Client: How does a small binder hold a site where oily and aromatic side chains lie among loops dotted with acidic residues? That is the problem posed by this SgcJ/EcaC family oxidoreductase from Myxococcota.

The target sequence is: MASSASQAGAEDTTTPSTDEKAIRDLVEAWAQAVRDGDMDGVLAHHTMDVVMFDVPLPLQRTGLAAYRAAWEPFLSGGPHRGFTLGELSITAGGAAAFCHALVRVGDENDFAVRLTLGLVKARGRWLIAHEHHSAPLAEG

The starting design, a 92-residue minibinder, is: MPKRFSEMTEEEAIEFLAEQVRKKRTDGPLNPYFIAWLARNVQHAKRIVRRKHGGDEEKALAFLRRALAELRKVFRRPEDFEAFLEQVEELQ

Folding the sequences together gives this model.
């Protein structure tokens, strides 16, 4: 019974598996929107005041309009079926979470981007509040 | 990567950068992340040249001009080179 009670953590109050599943579904839906060239889907589930750090300048972007502008050049080239998230790892708390993955685009073995997301839970829904893309210099 | 920029001649650094573009197999637009990453690496290589020459900015600028001239030759789409050049200039 004590070992069965340890599975009680699978119940719904802030358990990692419930929040982790919701965040995983959200992030995978976001990646699918990128693959489909679906700008509305890329913007979905982000806070209105999202902050993005990206590889291109500027130093940061704030708000959905700026976030959209960051994605416009990428999505204007059409669908990106090779856009993938490798090794998605999620750490969820009760009202805040973060996750990270390695993003590849197309024939990706020669270039990957590091993704980190910060998420908040509002009214029972997870939303991306921070999105960070980075890539190291070629020599470290 | 077999060498760091600090271990390369200027000609080797330029060839390394050019090869990063050549090995992209797409005829469509280059990934904007790659373009920005390349621009940062060009500026990093320029900083290394400046350091090797005791802070000589004129030698660093001469390197940058040569690197950009060679890189222009290997971009398949002029629009991608323009985007790349904008990133290089914004990093100065």
């Amino acid at each position: 019974m004590a070992s069965s009670a340890s599975q009680a953590g699978a119940e719904d109050t802030t358990t990692p598996s419930t929040d982790e599943k919701a965040i995983r579904d959200l992030v995978e839906a976001w990646a699918q929107a990128v693959r489909d060239g679906d700008m509305d889907g890329v913007l979905a589930h982000h806070t209105m005041d999202v902050v993005m750090f990206d590889v291109p300048l500027p130093l940061q972007r704030t708000g959905l309009a700026a976030y959209r502008a960051a994605w416009e050049p990428f999505l204007s080239g059409g669908p990106h079926r090779g856009f993938t998230l490798g090794e998605l790892s999620i750490t969820a708390g009760g009202a805040a979470a973060f996750c990270h993955a390695l993003v590849r685009v197309g024939d990706e073995n020669d270039f990957a981007v590091r993704l980190t997301l910060g998420l908040v839970k509002a009214r029972g829904r997870w939303l991306i509040a921070h999105e960070h893309h980075s890539a190291p210099l070629a020599e470290g | 990567m077999p060498k760091r920029f600090s271990e390369m001649t200027e000609e080797e650094a330029i060839e390394f950068l050019a090869e990063q573009v050549r090995k992209k197999r797409t005829d469509g637009p280059l990934n904007p992340y790659f373009i920005a990453w390349l621009a940062r690496n060009v500026q990093h290589a320029k900083r290394i040249v400046r350091r090797k020459h005791g802070g000589d900015e004129e030698k660093a600028l001469a390197f940058l001009r040569r690197a950009l001239a060679e890189l222009r030759k290997v971009f398949r789409r002029p629009e991608d080179f323009e985007a790349f050049l904008e990133q290089v200039e914004e990093l100065q």

Consultant: It has to bury nonpolar surface while leaving polar groups a partner or access to water. All structures and binding effects here are computed, not measured.

The binder's second helix lies across the site, with Tyr33 among the target's Val55, Phe111, Val113 and His133, and Trp37 against its Phe111 and Ala138. The first and fourth helices touch the flanks. Each round is compared with the baseline, the best design so far.

Client: What are serine in place of Ala36 and tyrosine in place of Arg40 likely to do to binding?

Consultant: Likely diminish it. In the second helix, Ala36 rests against the target's Val55 and Pro56, while Arg40 hydrogen-bonds to the Val55 backbone. The variant cannot be placed reliably. Added polarity at 36 or loss of arginine's long reach could be responsible.

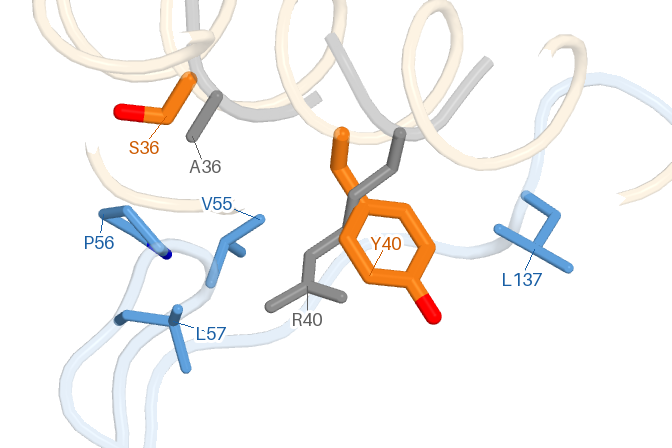
Serine in place of Ala36 and tyrosine in place of Arg40 near Val55, Pro56 and Leu57, with old side chains gray, new ones orange and target residues blue. The close-ups each come from a single predicted structure, whose polar contacts are dashed; the discussion ignores those that don't recur across predictions.

Client: Is glycine in place of Glu90 predicted to improve on the baseline?

Consultant: Yes, an improvement. Glu90, in the fourth helix, lies against the target's Leu57, which glycine only grazes. Less contact does not itself explain a gain, but removing a charge beside an oily side chain may help. This becomes the baseline.

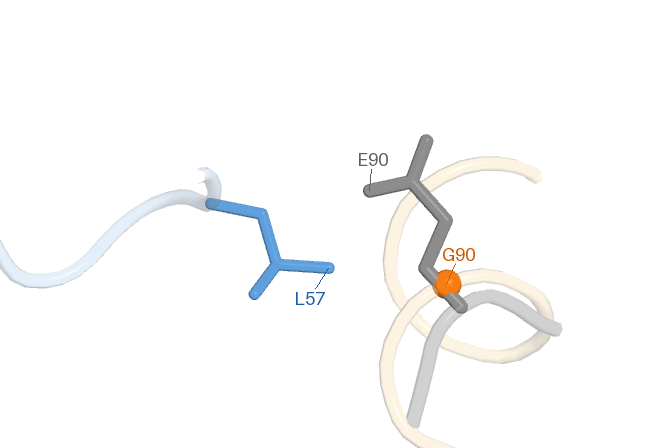
Glycine in place of Glu90, beside the target's Leu57.

Client: Verdict on asparagine in place of Lys24, with valine in place of Ile48?

Consultant: Detrimental, by prediction. Lys24, in the first helix, forms a salt bridge with the target's Asp110, and the shorter, neutral asparagine hardly reaches it. Ile48 has no lasting contact, and valine just brushes the target's Glu139. The binder's Tyr33 also loses touch with Pro56. The broken bridge is a plausible cause, though not an isolated one.

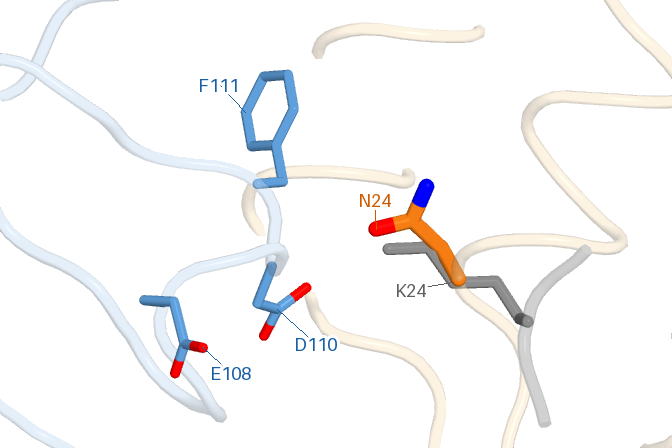
Asparagine in place of Lys24, near the target's Glu108, Asp110 and Phe111.

Client: Lysine in place of Phe16 and leucine in place of Ala36: tighter, looser or the same?

Consultant: Much looser in the prediction, with no dependable bound arrangement. Phe16, in the first helix, gives the target's Ala138 a nonpolar neighbor, and lysine brings a charge there. Leucine may also crowd Val55 and Pro56, where alanine fits. Either mutation could do the damage.

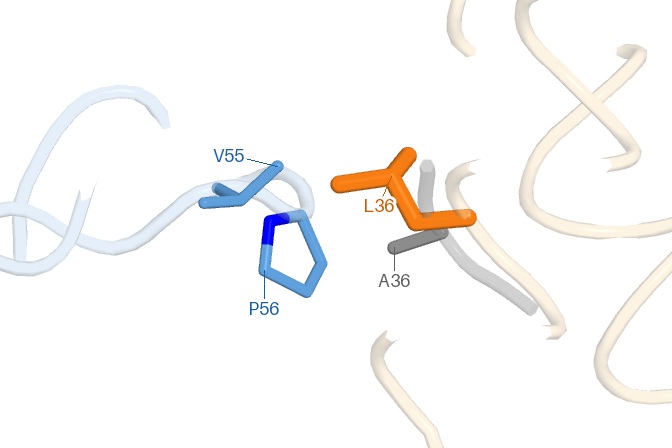
Leucine in place of Ala36, beside the target's Val55 and Pro56.

Client: Suppose glutamate stood in place of Trp37 and aspartate in place of Ile48. Would this become a poorer binder?

Consultant: Yes, a poorer one is expected. Trp37 contacts the target's Phe111 and Ala138 and hydrogen-bonds to the Pro136 backbone. Glutamate keeps only Ala138, and position 48 stays clear of the target.

The binder shifts: Tyr33 picks up the target's Asp54, but Phe16 leaves Ala138, Asn41 leaves Leu137, and the Lys24 salt bridge breaks. Trading a large ring for a charge probably contributes, though the aspartate may too.

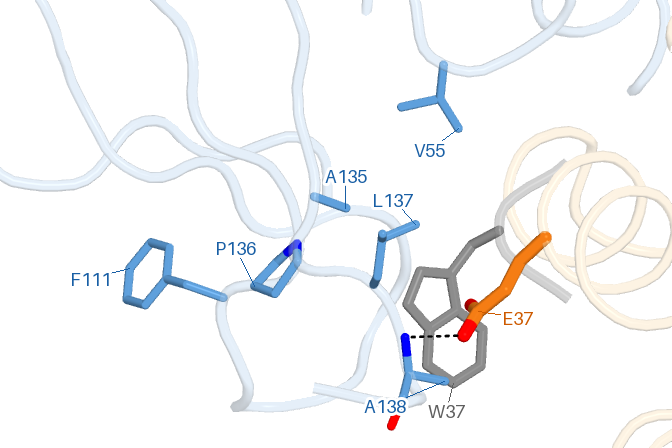
Glutamate in place of Trp37, near the target's Phe111, Pro136 and Ala138.

Client: Is the variant with methionine in place of Ala36 a poorer binder than the baseline?

Consultant: Yes, far poorer by prediction, and its position on the target is uncertain. This mutation comes alone, so it implicates position 36 directly. The space against Val55 and Pro56 appears to admit a methyl group but not a long side chain, however flexible. That fits the leucine result too.

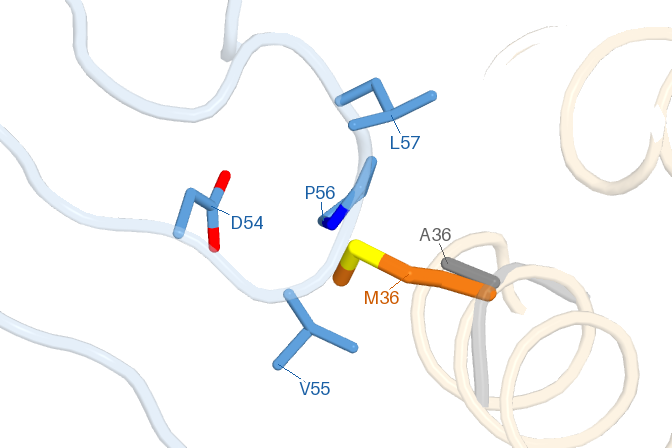
Methionine in place of Ala36, with the variant laid onto the earlier design's pose beside the target's Asp54, Val55, Pro56 and Leu57.

Client: What are asparagine in place of Arg4 and phenylalanine in place of Trp37 likely to do?

Consultant: Likely diminish binding sharply. Arg4, in the opening loop, lies against the target's Glu139. Phenylalanine keeps position 37 aromatic, but is smaller and lacks the ring NH that can bond to the Pro136 backbone. With two mutations and no trustworthy model of the complex, that explanation is tentative.

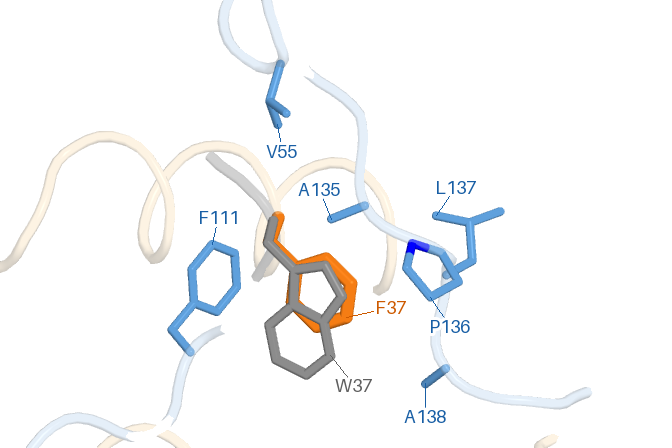
Phenylalanine in place of Trp37, near the target's Phe111, Pro136 and Ala138.

Client: Is histidine in place of Thr26 a predicted improvement?

Consultant: No, roughly equal. Thr26, in the loop after the first helix, hydrogen-bonds to the target's Asp107. Histidine makes no persistent contact, and the binder's Tyr33 slips off Pro56. The hydrogen bond seems dispensable, perhaps because water can replace it. The baseline stays.

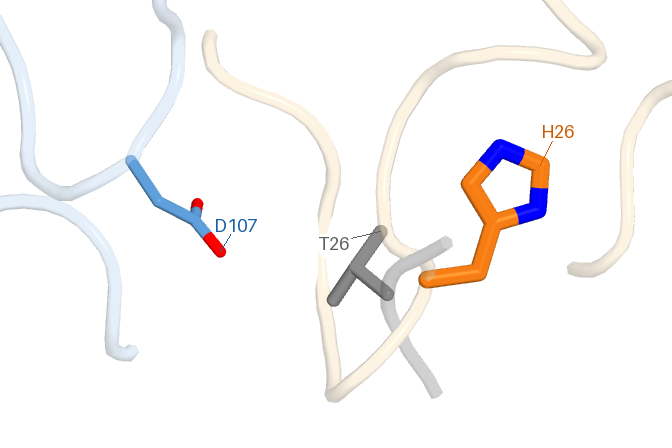
Histidine in place of Thr26, near the target's Asp107.

Client: Verdict on arginine in place of Pro29, with serine in place of Asn41?

Consultant: Predicted to be strongly detrimental, with no clear binding mode. Pro29 has no regular target partner but may stiffen its loop. Asn41, in the second helix, touches the target's Leu137 and Ala138 and hydrogen-bonds to the Ala138 backbone, which serine may be too short to reach. The two effects cannot be separated.

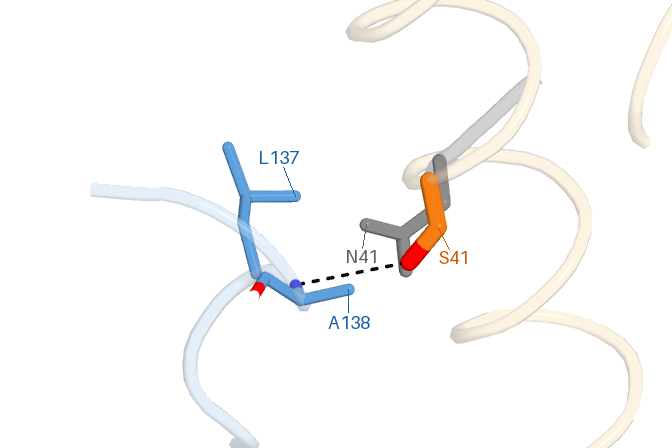
Serine in place of Asn41, beside the target's Leu137 and Ala138.

Client: Asparagine in place of Tyr33: tighter, looser or the same?

Consultant: About the same, as modelled. In the baseline, Tyr33 touches the target's Val55, Pro56, Phe74, Val105, Phe111, Val113 and His133, and hydrogen-bonds to His133. Asparagine retains only Val55 and Val113. Elsewhere, Lys24 gains contact with Phe111 and Asn41 loses its packing against Ala138. The contacts do not explain why so much loss costs so little. Tyrosine stays.

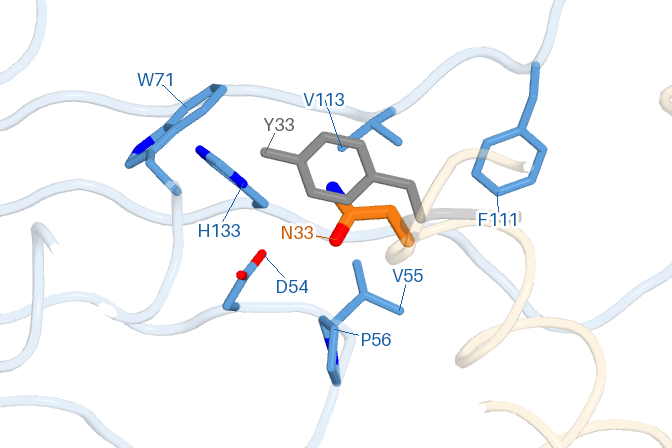
Asparagine in place of Tyr33, among the target's Val55, Phe111, Val113 and His133.

Client: Suppose histidine stood in place of Arg25 and methionine in place of Trp37. Would binding suffer?

Consultant: Yes, it is predicted to, and the placement becomes doubtful. Arg25, in a loop, bonds to the target's Glu108 through its own backbone, which histidine could in principle also do. Methionine is oily but offers neither tryptophan's flat face nor its hydrogen bond. That makes position 37 the likelier cause, without proving it.

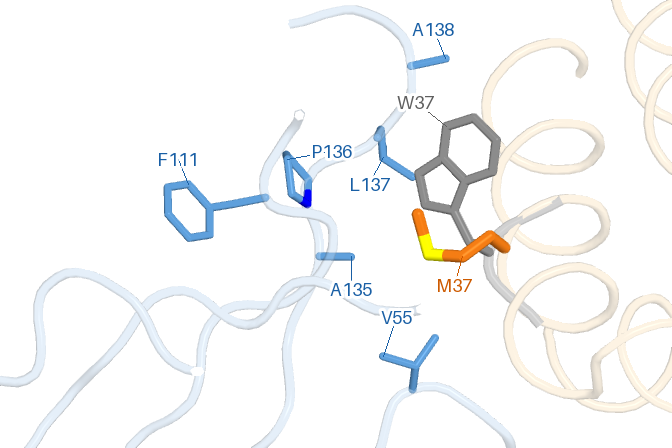
Methionine in place of Trp37, near the target's Phe111, Pro136 and Ala138.

Client: Is the variant with tyrosine in place of Lys24 a poorer binder than the baseline?

Consultant: No, a computed equivalent. The salt bridge gives way to a ring lying against the target's Asp110 and Phe111, and the binder's Asn31 gains a hydrogen bond to the Phe111 backbone. Meanwhile Tyr33 loses Pro56, and the binder's Gln87 loses its bond to the Leu57 backbone. Gains and losses seem to cancel, so lysine remains.

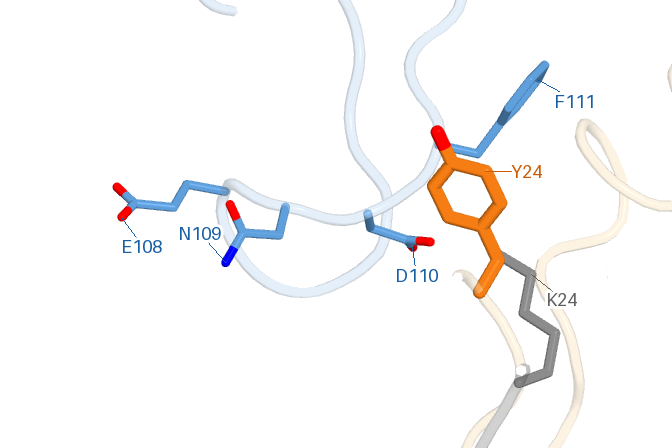
Tyrosine in place of Lys24, beside the target's Asp110 and Phe111.

Client: What's isoleucine in place of Pro32 likely to do?

Consultant: Likely nothing. At the start of the second helix, Pro32 meets the target's Pro73 and Phe74, whereas isoleucine meets Pro56. One nonpolar contact apparently serves as well as the other, and the baseline keeps proline.

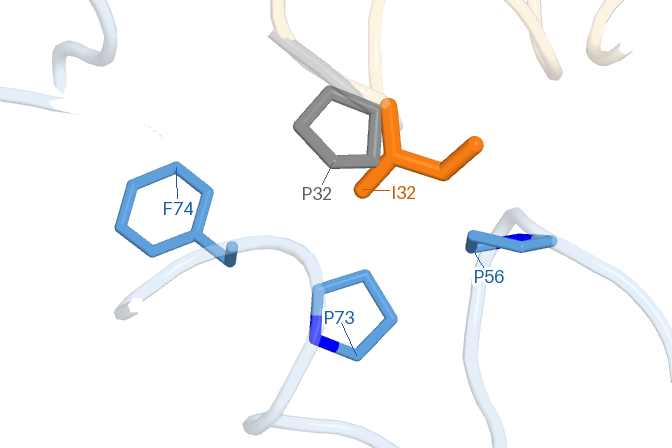
Isoleucine in place of Pro32, among the target's Pro56, Pro73 and Phe74.

Client: Is isoleucine in place of Trp37 predicted to be an improvement?

Consultant: No, a step backward, and the complex is poorly defined. Here position 37 changes alone. Isoleucine cannot bond to the Pro136 backbone and probably cannot span Phe111 and Ala138. With the earlier substitutions, this suggests that the spot needs tryptophan's breadth, its hydrogen bond or both.

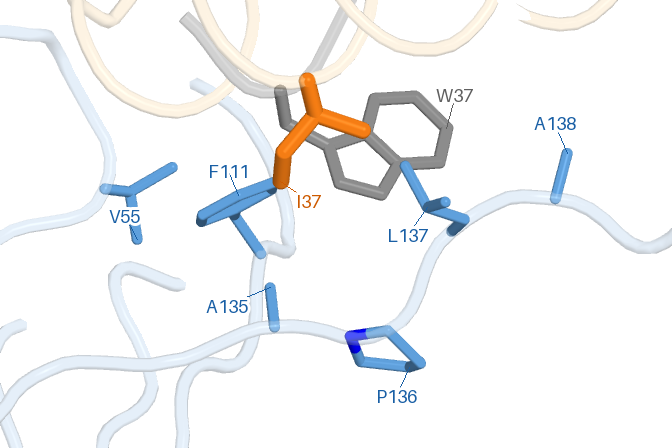
Isoleucine in place of Trp37, near the target's Phe111, Pro136 and Ala138.

Client: Verdict on glycine in place of Thr26?

Consultant: Detrimental, the prediction says. The hydrogen bond to the target's Asp107 disappears, but histidine loses it too without penalty, so that alone is no explanation. Glycine may instead make the binder's loop too floppy.

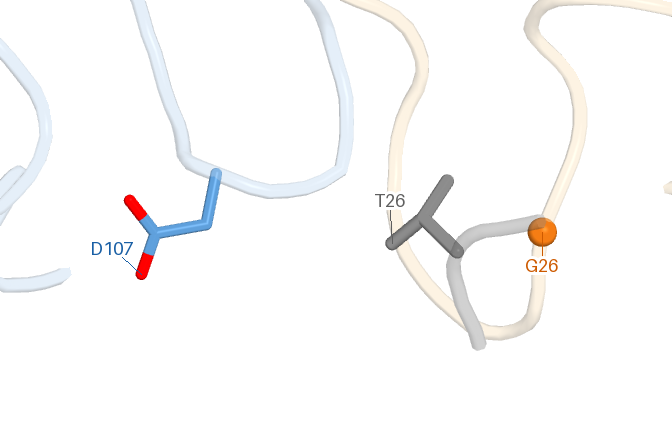
Glycine in place of Thr26, near the target's Asp107.

Client: Tryptophan in place of Tyr33: tighter, looser or the same?

Consultant: Much tighter, by prediction. Tryptophan keeps tyrosine's partners, including the hydrogen bond to His133. It also reaches the target's Trp71, Phe83 and Val103 and hydrogen-bonds to Asp54, although the binder's Asn41 loses some contact with Ala138.

The larger ring seems to fill a nonpolar pocket that tyrosine only partly occupies. That might also be why shrinking to asparagine matters little: the main reward may lie deeper than either reaches. This is the new baseline.

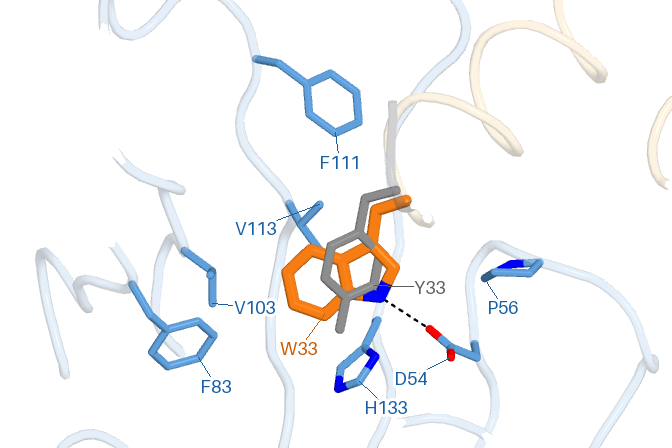
Tryptophan in place of Tyr33, among the target's Asp54, Phe83, Val103, Phe111 and His133.

Client: Suppose glycine stood in place of Ala36. Would this become a poorer binder?

Consultant: No, it is expected to be about as good. Glycine scarcely meets the target's Val55 and Pro56, and the binder's Trp33 loses Pro56 and Phe74, while Gln87 gains contact with Leu57. Position 36 seems to tolerate a gap better than extra bulk. Alanine stays.

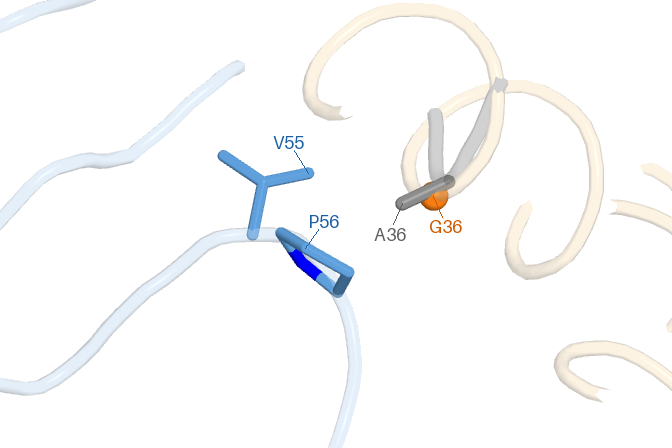
Glycine in place of Ala36, beside the target's Val55 and Pro56.

Client: Is the variant with proline in place of Arg4 and arginine in place of Lys24 a poorer binder than the baseline?

Consultant: No, it is predicted to be a better one. In this baseline, Lys24 only skims the target's Asp110 and Phe111, and arginine restores the salt bridge to Asp110. Proline gives up the salt bridge that Arg4 now makes with Glu139, but the binder's Met1 settles against Ala138 and Glu139. Arginine's reach or a stiffer opening loop could each help, so neither takes sole credit. Both are kept.

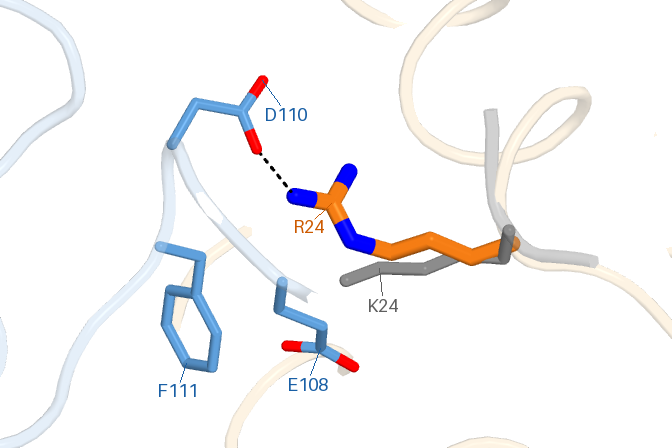
Arginine in place of Lys24, near the target's Glu108, Asp110 and Phe111.

Client: Which design is best overall?

Consultant: That one, with proline in place of Arg4, arginine in place of Lys24, tryptophan in place of Tyr33 and glycine in place of Glu90. It is predicted to bind far better than the start, with a confidently modelled interface.

Its sequence is: MPKPFSEMTEEEAIEFLAEQVRKRRTDGPLNPWFIAWLARNVQHAKRIVRRKHGGDEEKALAFLRRALAELRKVFRRPEDFEAFLEQVEGLQ

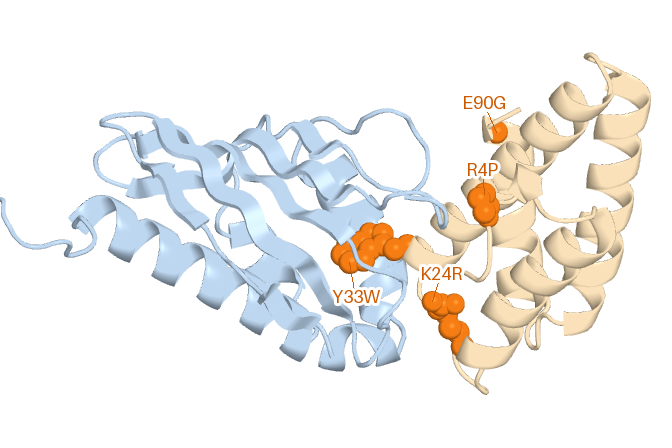
The whole final complex, with the target pale blue, the binder pale orange and side chains that differ from the start as orange spheres.

Client: So what does this target want from a binder?

Consultant: The predictions favor two tryptophans on the second helix. The one at 33 fills the pocket lined by the target's Trp71, Phe83, Val103 and Phe111 and bonds to Asp54. The one at 37 spans Phe111 and Ala138 and bonds to the Pro136 backbone. Between them, position 36 should stay small, alanine or glycine.

The favored design also keeps Phe16 against Ala138, and Arg40 and Asn41 bonded to the target's backbone, though none of these is changed alone. At the edges, it has arginine at 24 facing Asp110, paired with proline at 4, and glycine instead of an acid at 90 beside Leu57. The predictions discourage bulk at 36, smaller side chains at 37 and glycine at 26.